Side-chain swaps in a nanobody directed at thioredoxin

The target is thioredoxin from Bacteroidota: MLKNLSKSDFESTLHENDVVLVDFYADWCGPCKALHPSLEKLATDFDGKAVISKVNVDHEPELSADYEIRSIPALLYFKNGKLAGKQVGLQSKAAIANSLDELISQN

The starting nanobody, numbered sequentially along its chain, is: QVQLQESGGGLVQAGGSLRLSCAVSGILISKALMYWYRQAPGKQRELVAIIFGSFPPIYADSAKGRFTISRDNTKNTVYLQMDNLKPEDTAVYYCNADLGRVDYWGQGTQVTVSS

A model of the two together, with the target as the first chain:
Amino acid sequence: MLKNLSKSDFESTLHENDVVLVDFYADWCGPCKALHPSLEKLATDFDGKAVISKVNVDHEPELSADYEIRSIPALLYFKNGKLAGKQVGLQSKAAIANSLDELISQN
Amino acid sequence: QVQLQESGGGLVQAGGSLRLSCAVSGILISKALMYWYRQAPGKQRELVAIIFGSFPPIYADSAKGRFTISRDNTKNTVYLQMDNLKPEDTAVYYCNADLGRVDYWGQGTQVTVSS
């Protein structure tokens, strides 16, 4: 299961890990649910190379506002604590993997 | 030695266009997170746009639909095309290259939009 982040542990997660992917989602969001199996598999595949986490927008309205989340699912990619990429809507597992690989190789 | 040099600023009437350039030496822009920021007199510096790798560019709400960030890796140069300019776009525009552990700033280029 992917870890849900809150305002309290969001910043430390970004700073403690070189590459972080954050899925902004809601329980009522069908495309978000469709994406979750791909994210679970990617978390396993990228263990030790990237951290994949999620934020429930209904529980974390402040985080959602901070990152100007207007549509979900939204995948936000962070490199060394700074926003590097954003993808909105359903994405294939392969597309997400390629994006993660690009960030990992930027070292 | 890493250097970022912005150019292309100037005076333009509202509704007009400018293209800013950020020529970079000492690092490859293909390996950096590249940003445009701006700072108006008496205001805090604010993000305008981000370009990195194969990701779609990211824009601040104030820039969406009017500004376009792009790059030319062969010239090691980042651009900001600014269309439909408004007086509130008046600011010094800064290029920033971030490598994670360290970042670099240019000196800035003035953009002034008259009504």
């Amino acid at each position: 299961m992917l870890k849900n982040l809150s305002k309290s542990d969001f910043e430390s997660t970004l700073h403690e890990n070189d590459v972080v992917l954050v899925d902004f989602y809601a329980d009522w969001c069908g495309p978000c649910k469709a994406l979750h199996p791909s994210l679970e598999k990617l978390a396993t595949d990228f263990d030790g190379k990237a951290v994949i986490s999620k934020v429930n927008v209904d529980h974390e309205p402040e985080l959602s506002a901070d990152y100007e989340i207007r549509s979900i699912p939204a995948l936000l990619y962070f490199k060394n604590g700074k926003l590097a990429g954003k993808q909105v809507g359903l994405q294939s597992k392969a597309a997400i993997a390629n994006s993660l690989d690009e960030l990992i190789s930027q070292n | 030695q890493v250097q970022l040099q912005e150019s292309g600023g100037g005076l333009v009437q509202a509704g007009g266009s400018l293209r800013l350039s950020c020529a970079v030496s000492g690092i490859l822009i293909s390996k950096a997170l590249m940003y445009w920021y701006r700072q108006a007199p008496g205001k805090q510096r604010e993000l305008v746009a981000i370009i990195f790798g194969s990701f779609p560019p990211i824009y601040a709400d104030s820039a969406k639909g009017r500004f376009t960030i792009s790059r030319d890796n062969t010239k090691n140069t980042v651009y900001l095309q600014m269309d439909n300019l408004k007086p509130e776009d008046t600011a010094v525009y800064y290029c920033n290259a971030d490598l994670g552990r360290v970042d670099y700033w240019g000196q800035g280029t003035q953009v002034t939009v008259s009504s």

All structures and binding effects described here are computed, not measured.

The binder is first modified through lysine 31 to asparagine and tyrosine 35 to glutamine, and its predicted affinity falls sharply. In the starting design, the Lys31 backbone hydrogen-bonds to target Gln106, while Tyr35 rests against target Lys82 and bonds to the Leu83 backbone. The mutant cannot be placed reliably, perhaps for want of the ring.

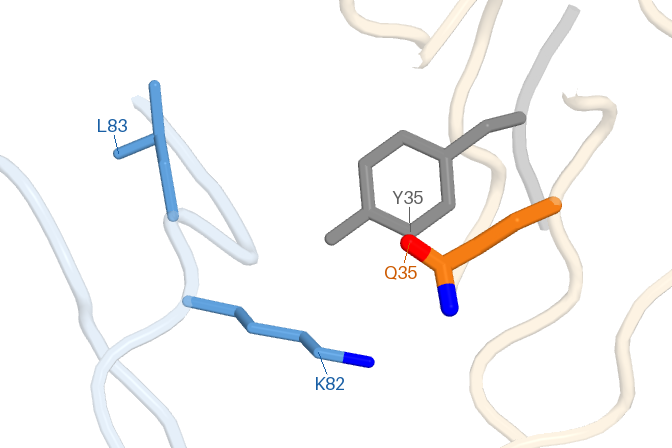
Tyrosine 35 to glutamine is shown with the old side chain gray, the new orange, and target Lys82 and Leu83 blue. Each close-up shows one of several predicted models, with close polar atoms joined by dashes; only those that persist from model to model count as bonds in the text.

In this model, isoleucine 50 to leucine, glycine 53 to threonine and leucine 99 to threonine appear to leave the binder far worse at binding. Binder Ile50 had leaned on target Leu83, Gly53 had grazed target Glu102, and Leu99 had no lasting partner. No dependable pose emerges; position 53 may lack room for a side chain.

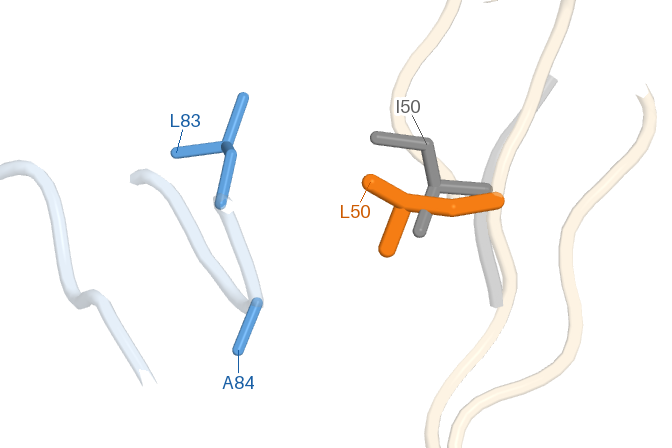
Isoleucine 50 to leucine appears beside target Leu83 and Ala84.

The mutant with glycine 53 to tyrosine and isoleucine 58 to leucine shows much poorer predicted binding. Binder Ile58 had covered target Leu83, Gly85 and Lys86. The pose is again uncertain, consistent with a need for glycine, although neither mutant isolates that swap.

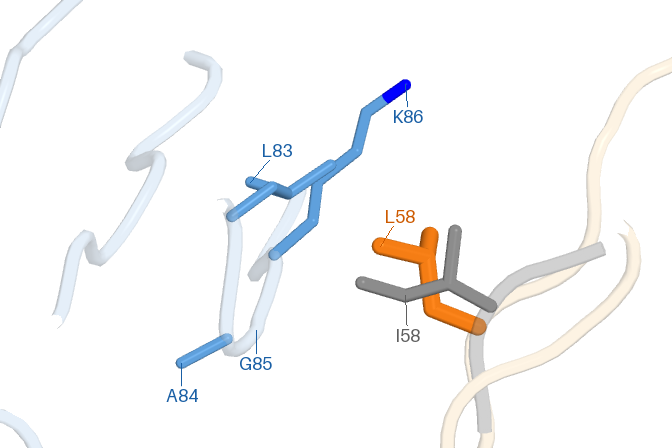
Isoleucine 58 to leucine faces target Leu83 through Lys86.

Taken together, tyrosine 35 to tryptophan and serine 54 to lysine may well weaken predicted binding greatly. No clear pose survives. Tryptophan lacks tyrosine's hydroxyl, and lysine, despite its complementary charge, may be too long to reproduce serine's hydrogen bonding to target Glu102.

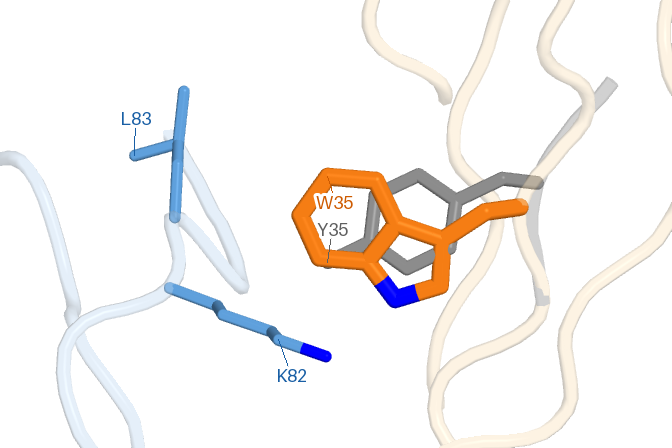
Tyrosine 35 to tryptophan appears with target Lys82 and Leu83.

The binder bearing leucine 33 to isoleucine and arginine 101 to lysine is predicted to engage the target far more tightly, and becomes the running best. Where leucine met only target Ala84, isoleucine also reaches Lys79 and Gln106, suggesting that its earlier branching suits this surface. Binder Lys101 newly brushes target Asn80, while binder Phe55 and Asp98 lose some packing.

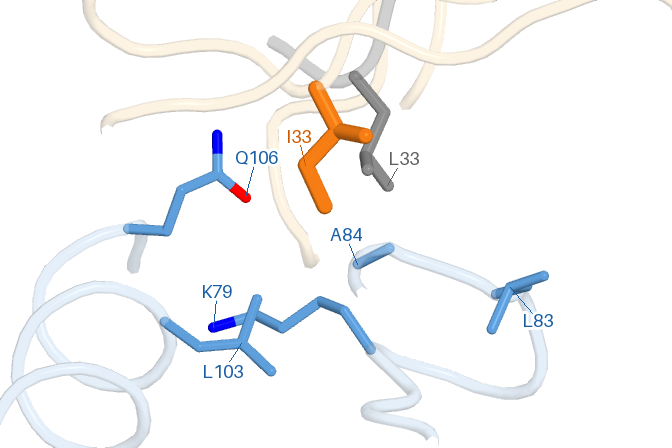
Leucine 33 to isoleucine is shown with target Lys79, Ala84 and Gln106.

Phenylalanine 55 to lysine with glycine 100 to leucine gives what is expected to be a far poorer binder. The ring had nestled among target Tyr77, Gly85 and Ser99, and the glycine backbone had bonded to target Asn80. Burying a charge could be costly, but the mutant offers no trustworthy pose.

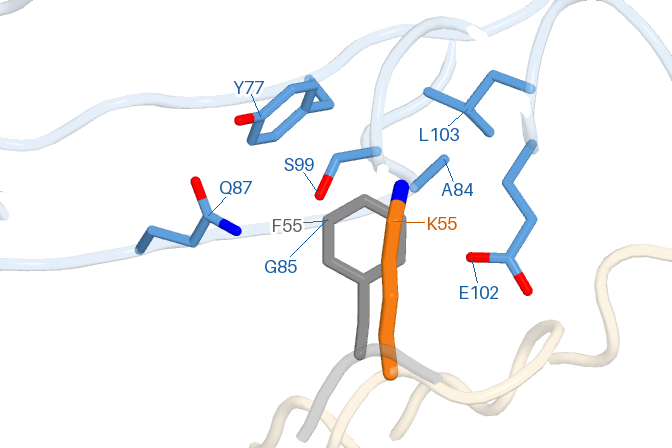
Phenylalanine 55 to lysine appears among target Tyr77, Gly85 and Ser99.

Through phenylalanine 52 to glycine, leucine 99 to valine and glycine 100 to glutamate, predicted affinity rises, and all three swaps carry forward. Binder position 100 trades target Asn80 for packing and a backbone hydrogen bond with Asn107, which the valine skims. Binder Phe55 regains target Leu103. These gains may offset losing the position 52 ring from target Glu102, Leu103 and Gln106.

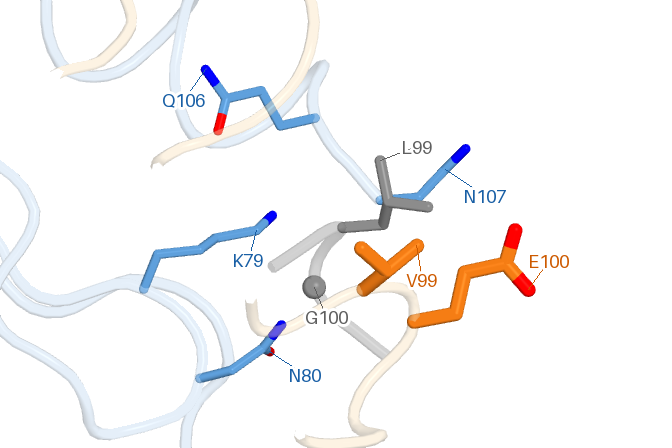
Glycine 100 to glutamate and leucine 99 to valine appear near target Asn80, Gln106 and Asn107.

In the model, glycine 52 to phenylalanine and aspartate 98 to leucine improve binding, giving a new running best. The restored ring again covers target Glu102, Leu103 and Gln106. Aspartate had met only target Lys82; leucine also reaches Lys79, plausibly lying along the lysines' hydrocarbon stems, and its backbone bonds to target Gln106.

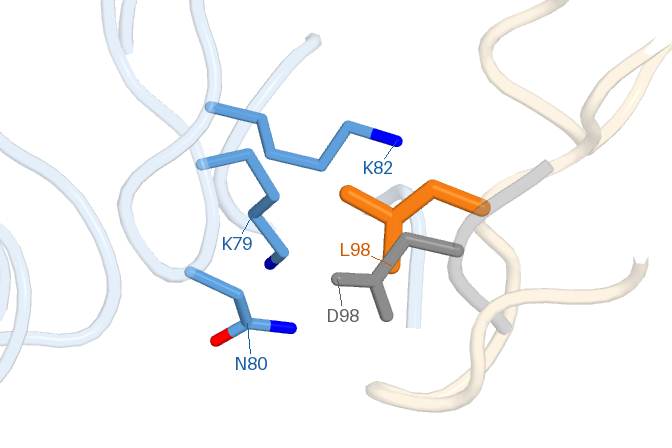
Aspartate 98 to leucine is shown with target Lys79, Asn80 and Lys82.

The mutant with asparagine 96 to arginine and leucine 98 to threonine shows far poorer computed binding. A hydrogen bond to target Lys82 gives way to a nearby positive charge, which probably repels it. Threonine keeps the backbone bond but not leucine's packing, and binder Tyr35 loses its hold too.

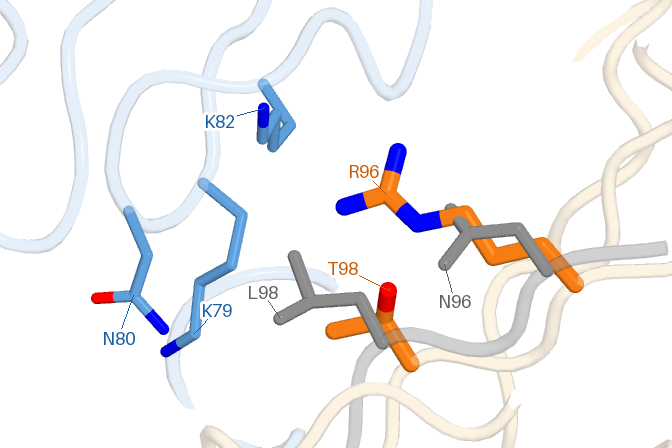
Asparagine 96 to arginine and leucine 98 to threonine face target Lys79 and Lys82.

Taken together, isoleucine 58 to threonine and glutamate 100 to glycine may well tighten predicted binding, and both are kept. Threonine only skims the target strand that isoleucine covered. Compensation may come from the glycine backbone, which bonds to target Asn80 and Gln106, and from binder Ile50, which now reaches target Ala84.

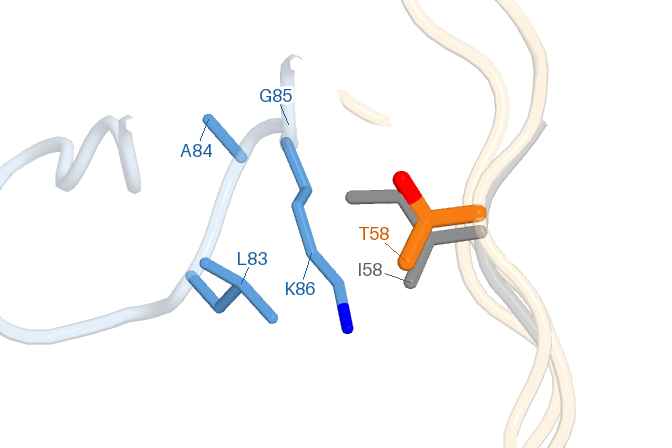
Isoleucine 58 to threonine appears along target Leu83 through Lys86.

The binder bearing phenylalanine 55 to tyrosine and lysine 101 to glutamine is predicted to bind about as tightly as the running best, which stays. Tyrosine gains a hydrogen bond to the backbone of target Ser99 but leaves Leu103, and the glutamine backbone bonds to target Asn80. With binder Lys31 releasing target Gln106, gains and losses may cancel.

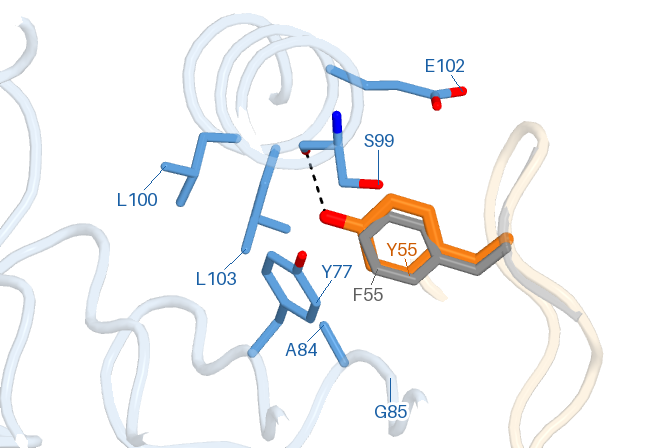
Phenylalanine 55 to tyrosine is shown with target Tyr77, Ser99 and Leu103.

Isoleucine 33 to leucine with valine 99 to leucine gives a binder expected to be on par with the running best, and is not retained. Binder position 33 loses target Gln106, while position 99 settles against target Asn107. Leucine thus seems tolerable at 33, a caution against crediting isoleucine alone for the earlier gain.

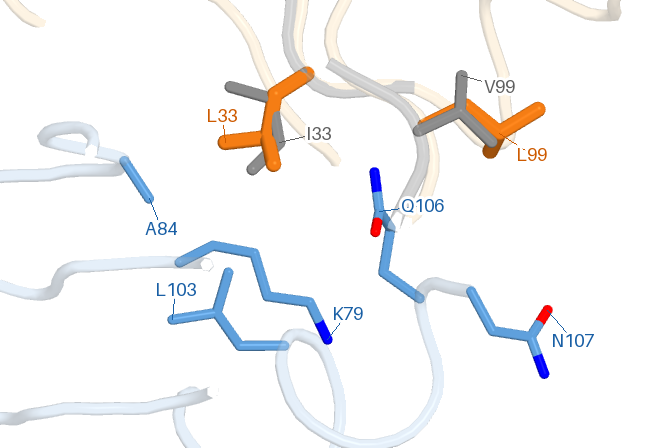
Isoleucine 33 to leucine and valine 99 to leucine appear with target Ala84, Gln106 and Asn107.

Through isoleucine 50 to arginine and serine 54 to threonine, predicted affinity falls steeply. Both positions keep their contacts, arginine adding a bond to the backbone of target Leu83 and threonine pressing against target Glu102. The contacts do not explain the fall, though removing arginine's charge from water might.

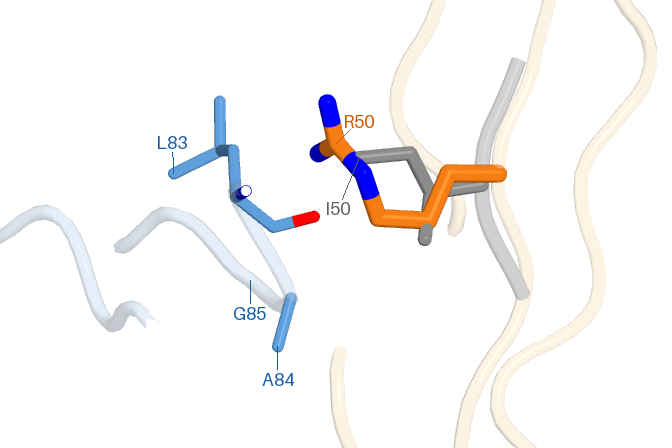
Isoleucine 50 to arginine faces target Leu83, Ala84 and Gly85.

As modelled, tyrosine 35 to isoleucine and aspartate 103 to glycine leave the binder worse at binding. Neither new residue holds the target. Target Lys82 loses the tyrosine ring, the aspartate salt bridge and its bond with binder Asn96, suggesting that this cluster matters.

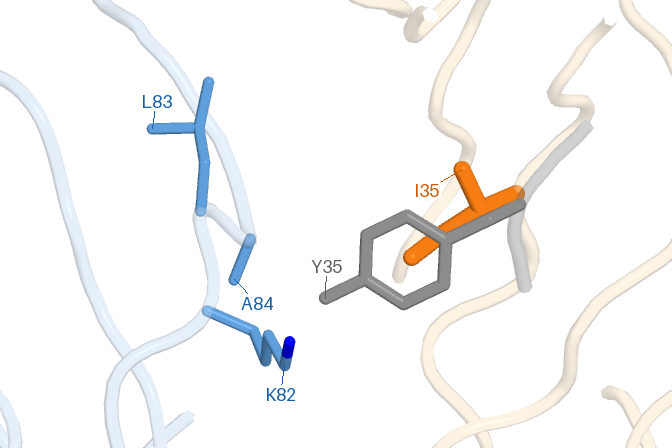
Tyrosine 35 to isoleucine appears beside target Lys82, Leu83 and Ala84.

The mutant with alanine 32 to glutamine and isoleucine 50 to phenylalanine shows poorer predicted binding. The ring extends to target Gly85, and glutamine bonds to target Gln106, which alanine only grazed. However, the backbones of binder Lys31 and Gly100 both release that residue, possibly an unfavorable exchange.

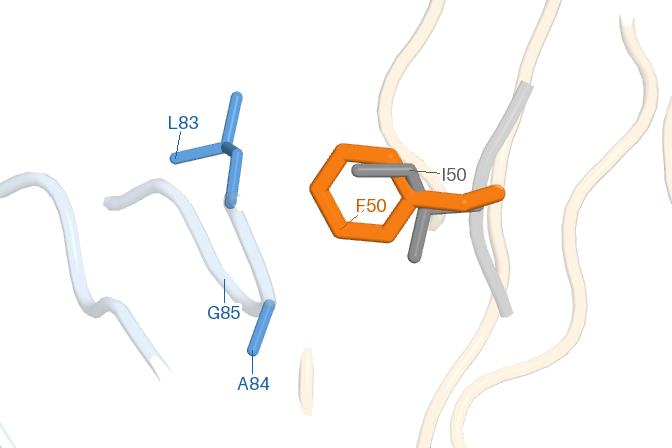
Isoleucine 50 to phenylalanine is shown with target Leu83, Ala84 and Gly85.

Taken together, isoleucine 33 to valine and tyrosine 35 to serine may well loosen predicted binding. Valine keeps target Ala84 but misses Lys79 and Gln106, and serine retains none of tyrosine's contacts. Both side chains seem too short.

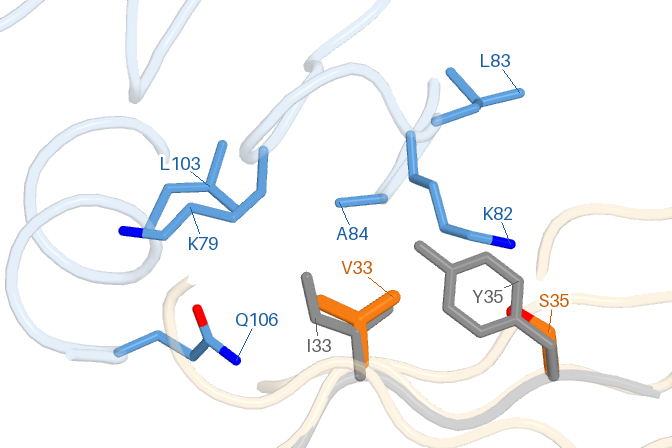
Isoleucine 33 to valine and tyrosine 35 to serine face target Lys79, Lys82 and Ala84.

The binder bearing serine 54 to tyrosine, proline 56 to threonine and threonine 58 to proline is predicted to bind less tightly than the running best. Binder position 54 keeps only its backbone bond to target Glu102, and positions 56 and 58 shed faint contacts with target Lys86 and Leu83, respectively. Serine's missing side-chain bond may contribute.

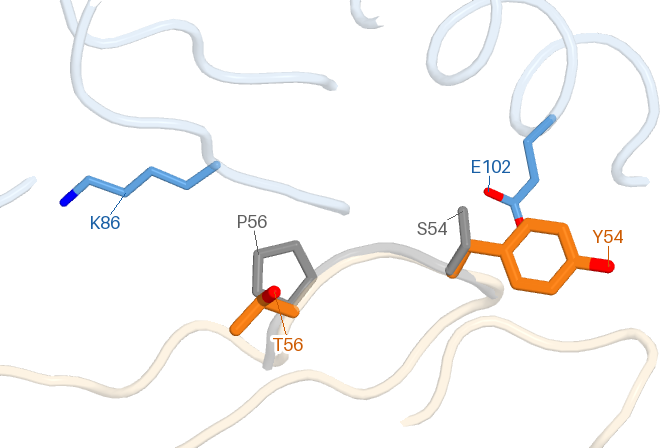
Serine 54 to tyrosine and proline 56 to threonine appear with target Lys86 and Glu102.

Combining isoleucine 33 to lysine, tyrosine 35 to phenylalanine and isoleucine 50 to valine gives what is expected to be a far poorer binder. Its placement is unresolved, but lysine would bring positive charge near target Lys79, phenylalanine lacks the hydroxyl for bonding to target Leu83, and valine offers less packing surface.

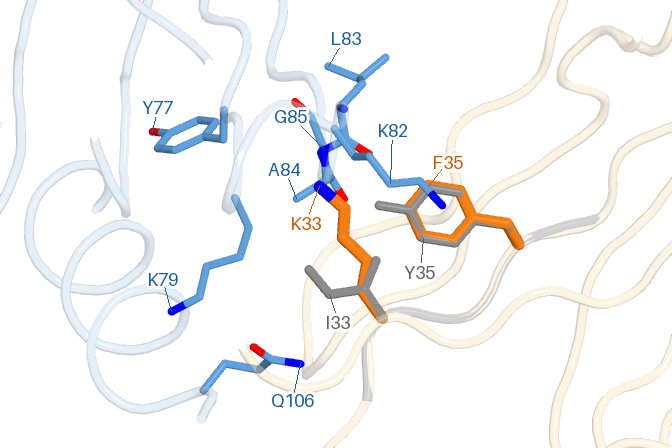
Isoleucine 33 to lysine and tyrosine 35 to phenylalanine are overlaid on the earlier design's pose beside target Lys79, Lys82 and Leu83.

The best design overall, predicted to bind far better than the start, carries Ile33, Thr58, Leu98, Val99 and Lys101: QVQLQESGGGLVQAGGSLRLSCAVSGILISKAIMYWYRQAPGKQRELVAIIFGSFPPTYADSAKGRFTISRDNTKNTVYLQMDNLKPEDTAVYYCNALVGKVDYWGQGTQVTVSS

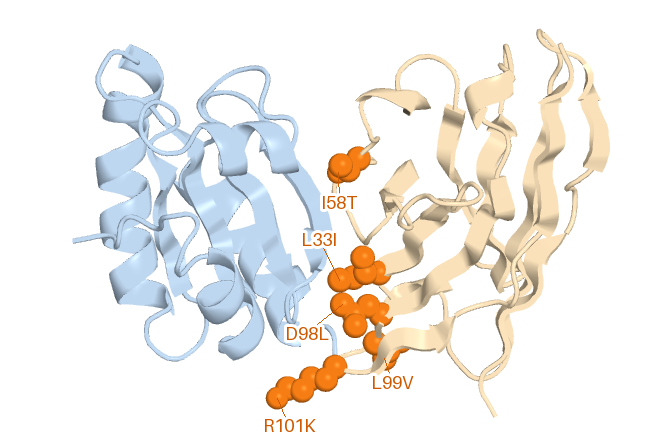
The final complex shows the target pale blue, the binder pale orange, and side chains differing from the start as orange spheres.

The predictions favor a binder that covers the target's strands with uncharged side chains: isoleucine or leucine at 33, isoleucine at 50 and leucine at 98. Target Lys82 appears best served by binder Tyr35, Asn96 and Asp103, which supply a ring, a hydrogen bond and an opposite charge. Against the target helix, the favored binder has aromatic rings at 52 and 55, with small Gly53 and Ser54 between them, while its backbone at Lys31 and Gly100 bonds to target Gln106. Since every mutant combines swaps, these preferences remain inferences. The predictions argue against replacing binder Tyr35, enlarging positions 53 and 54, or placing positive charge at 33, 50, 55 or 96.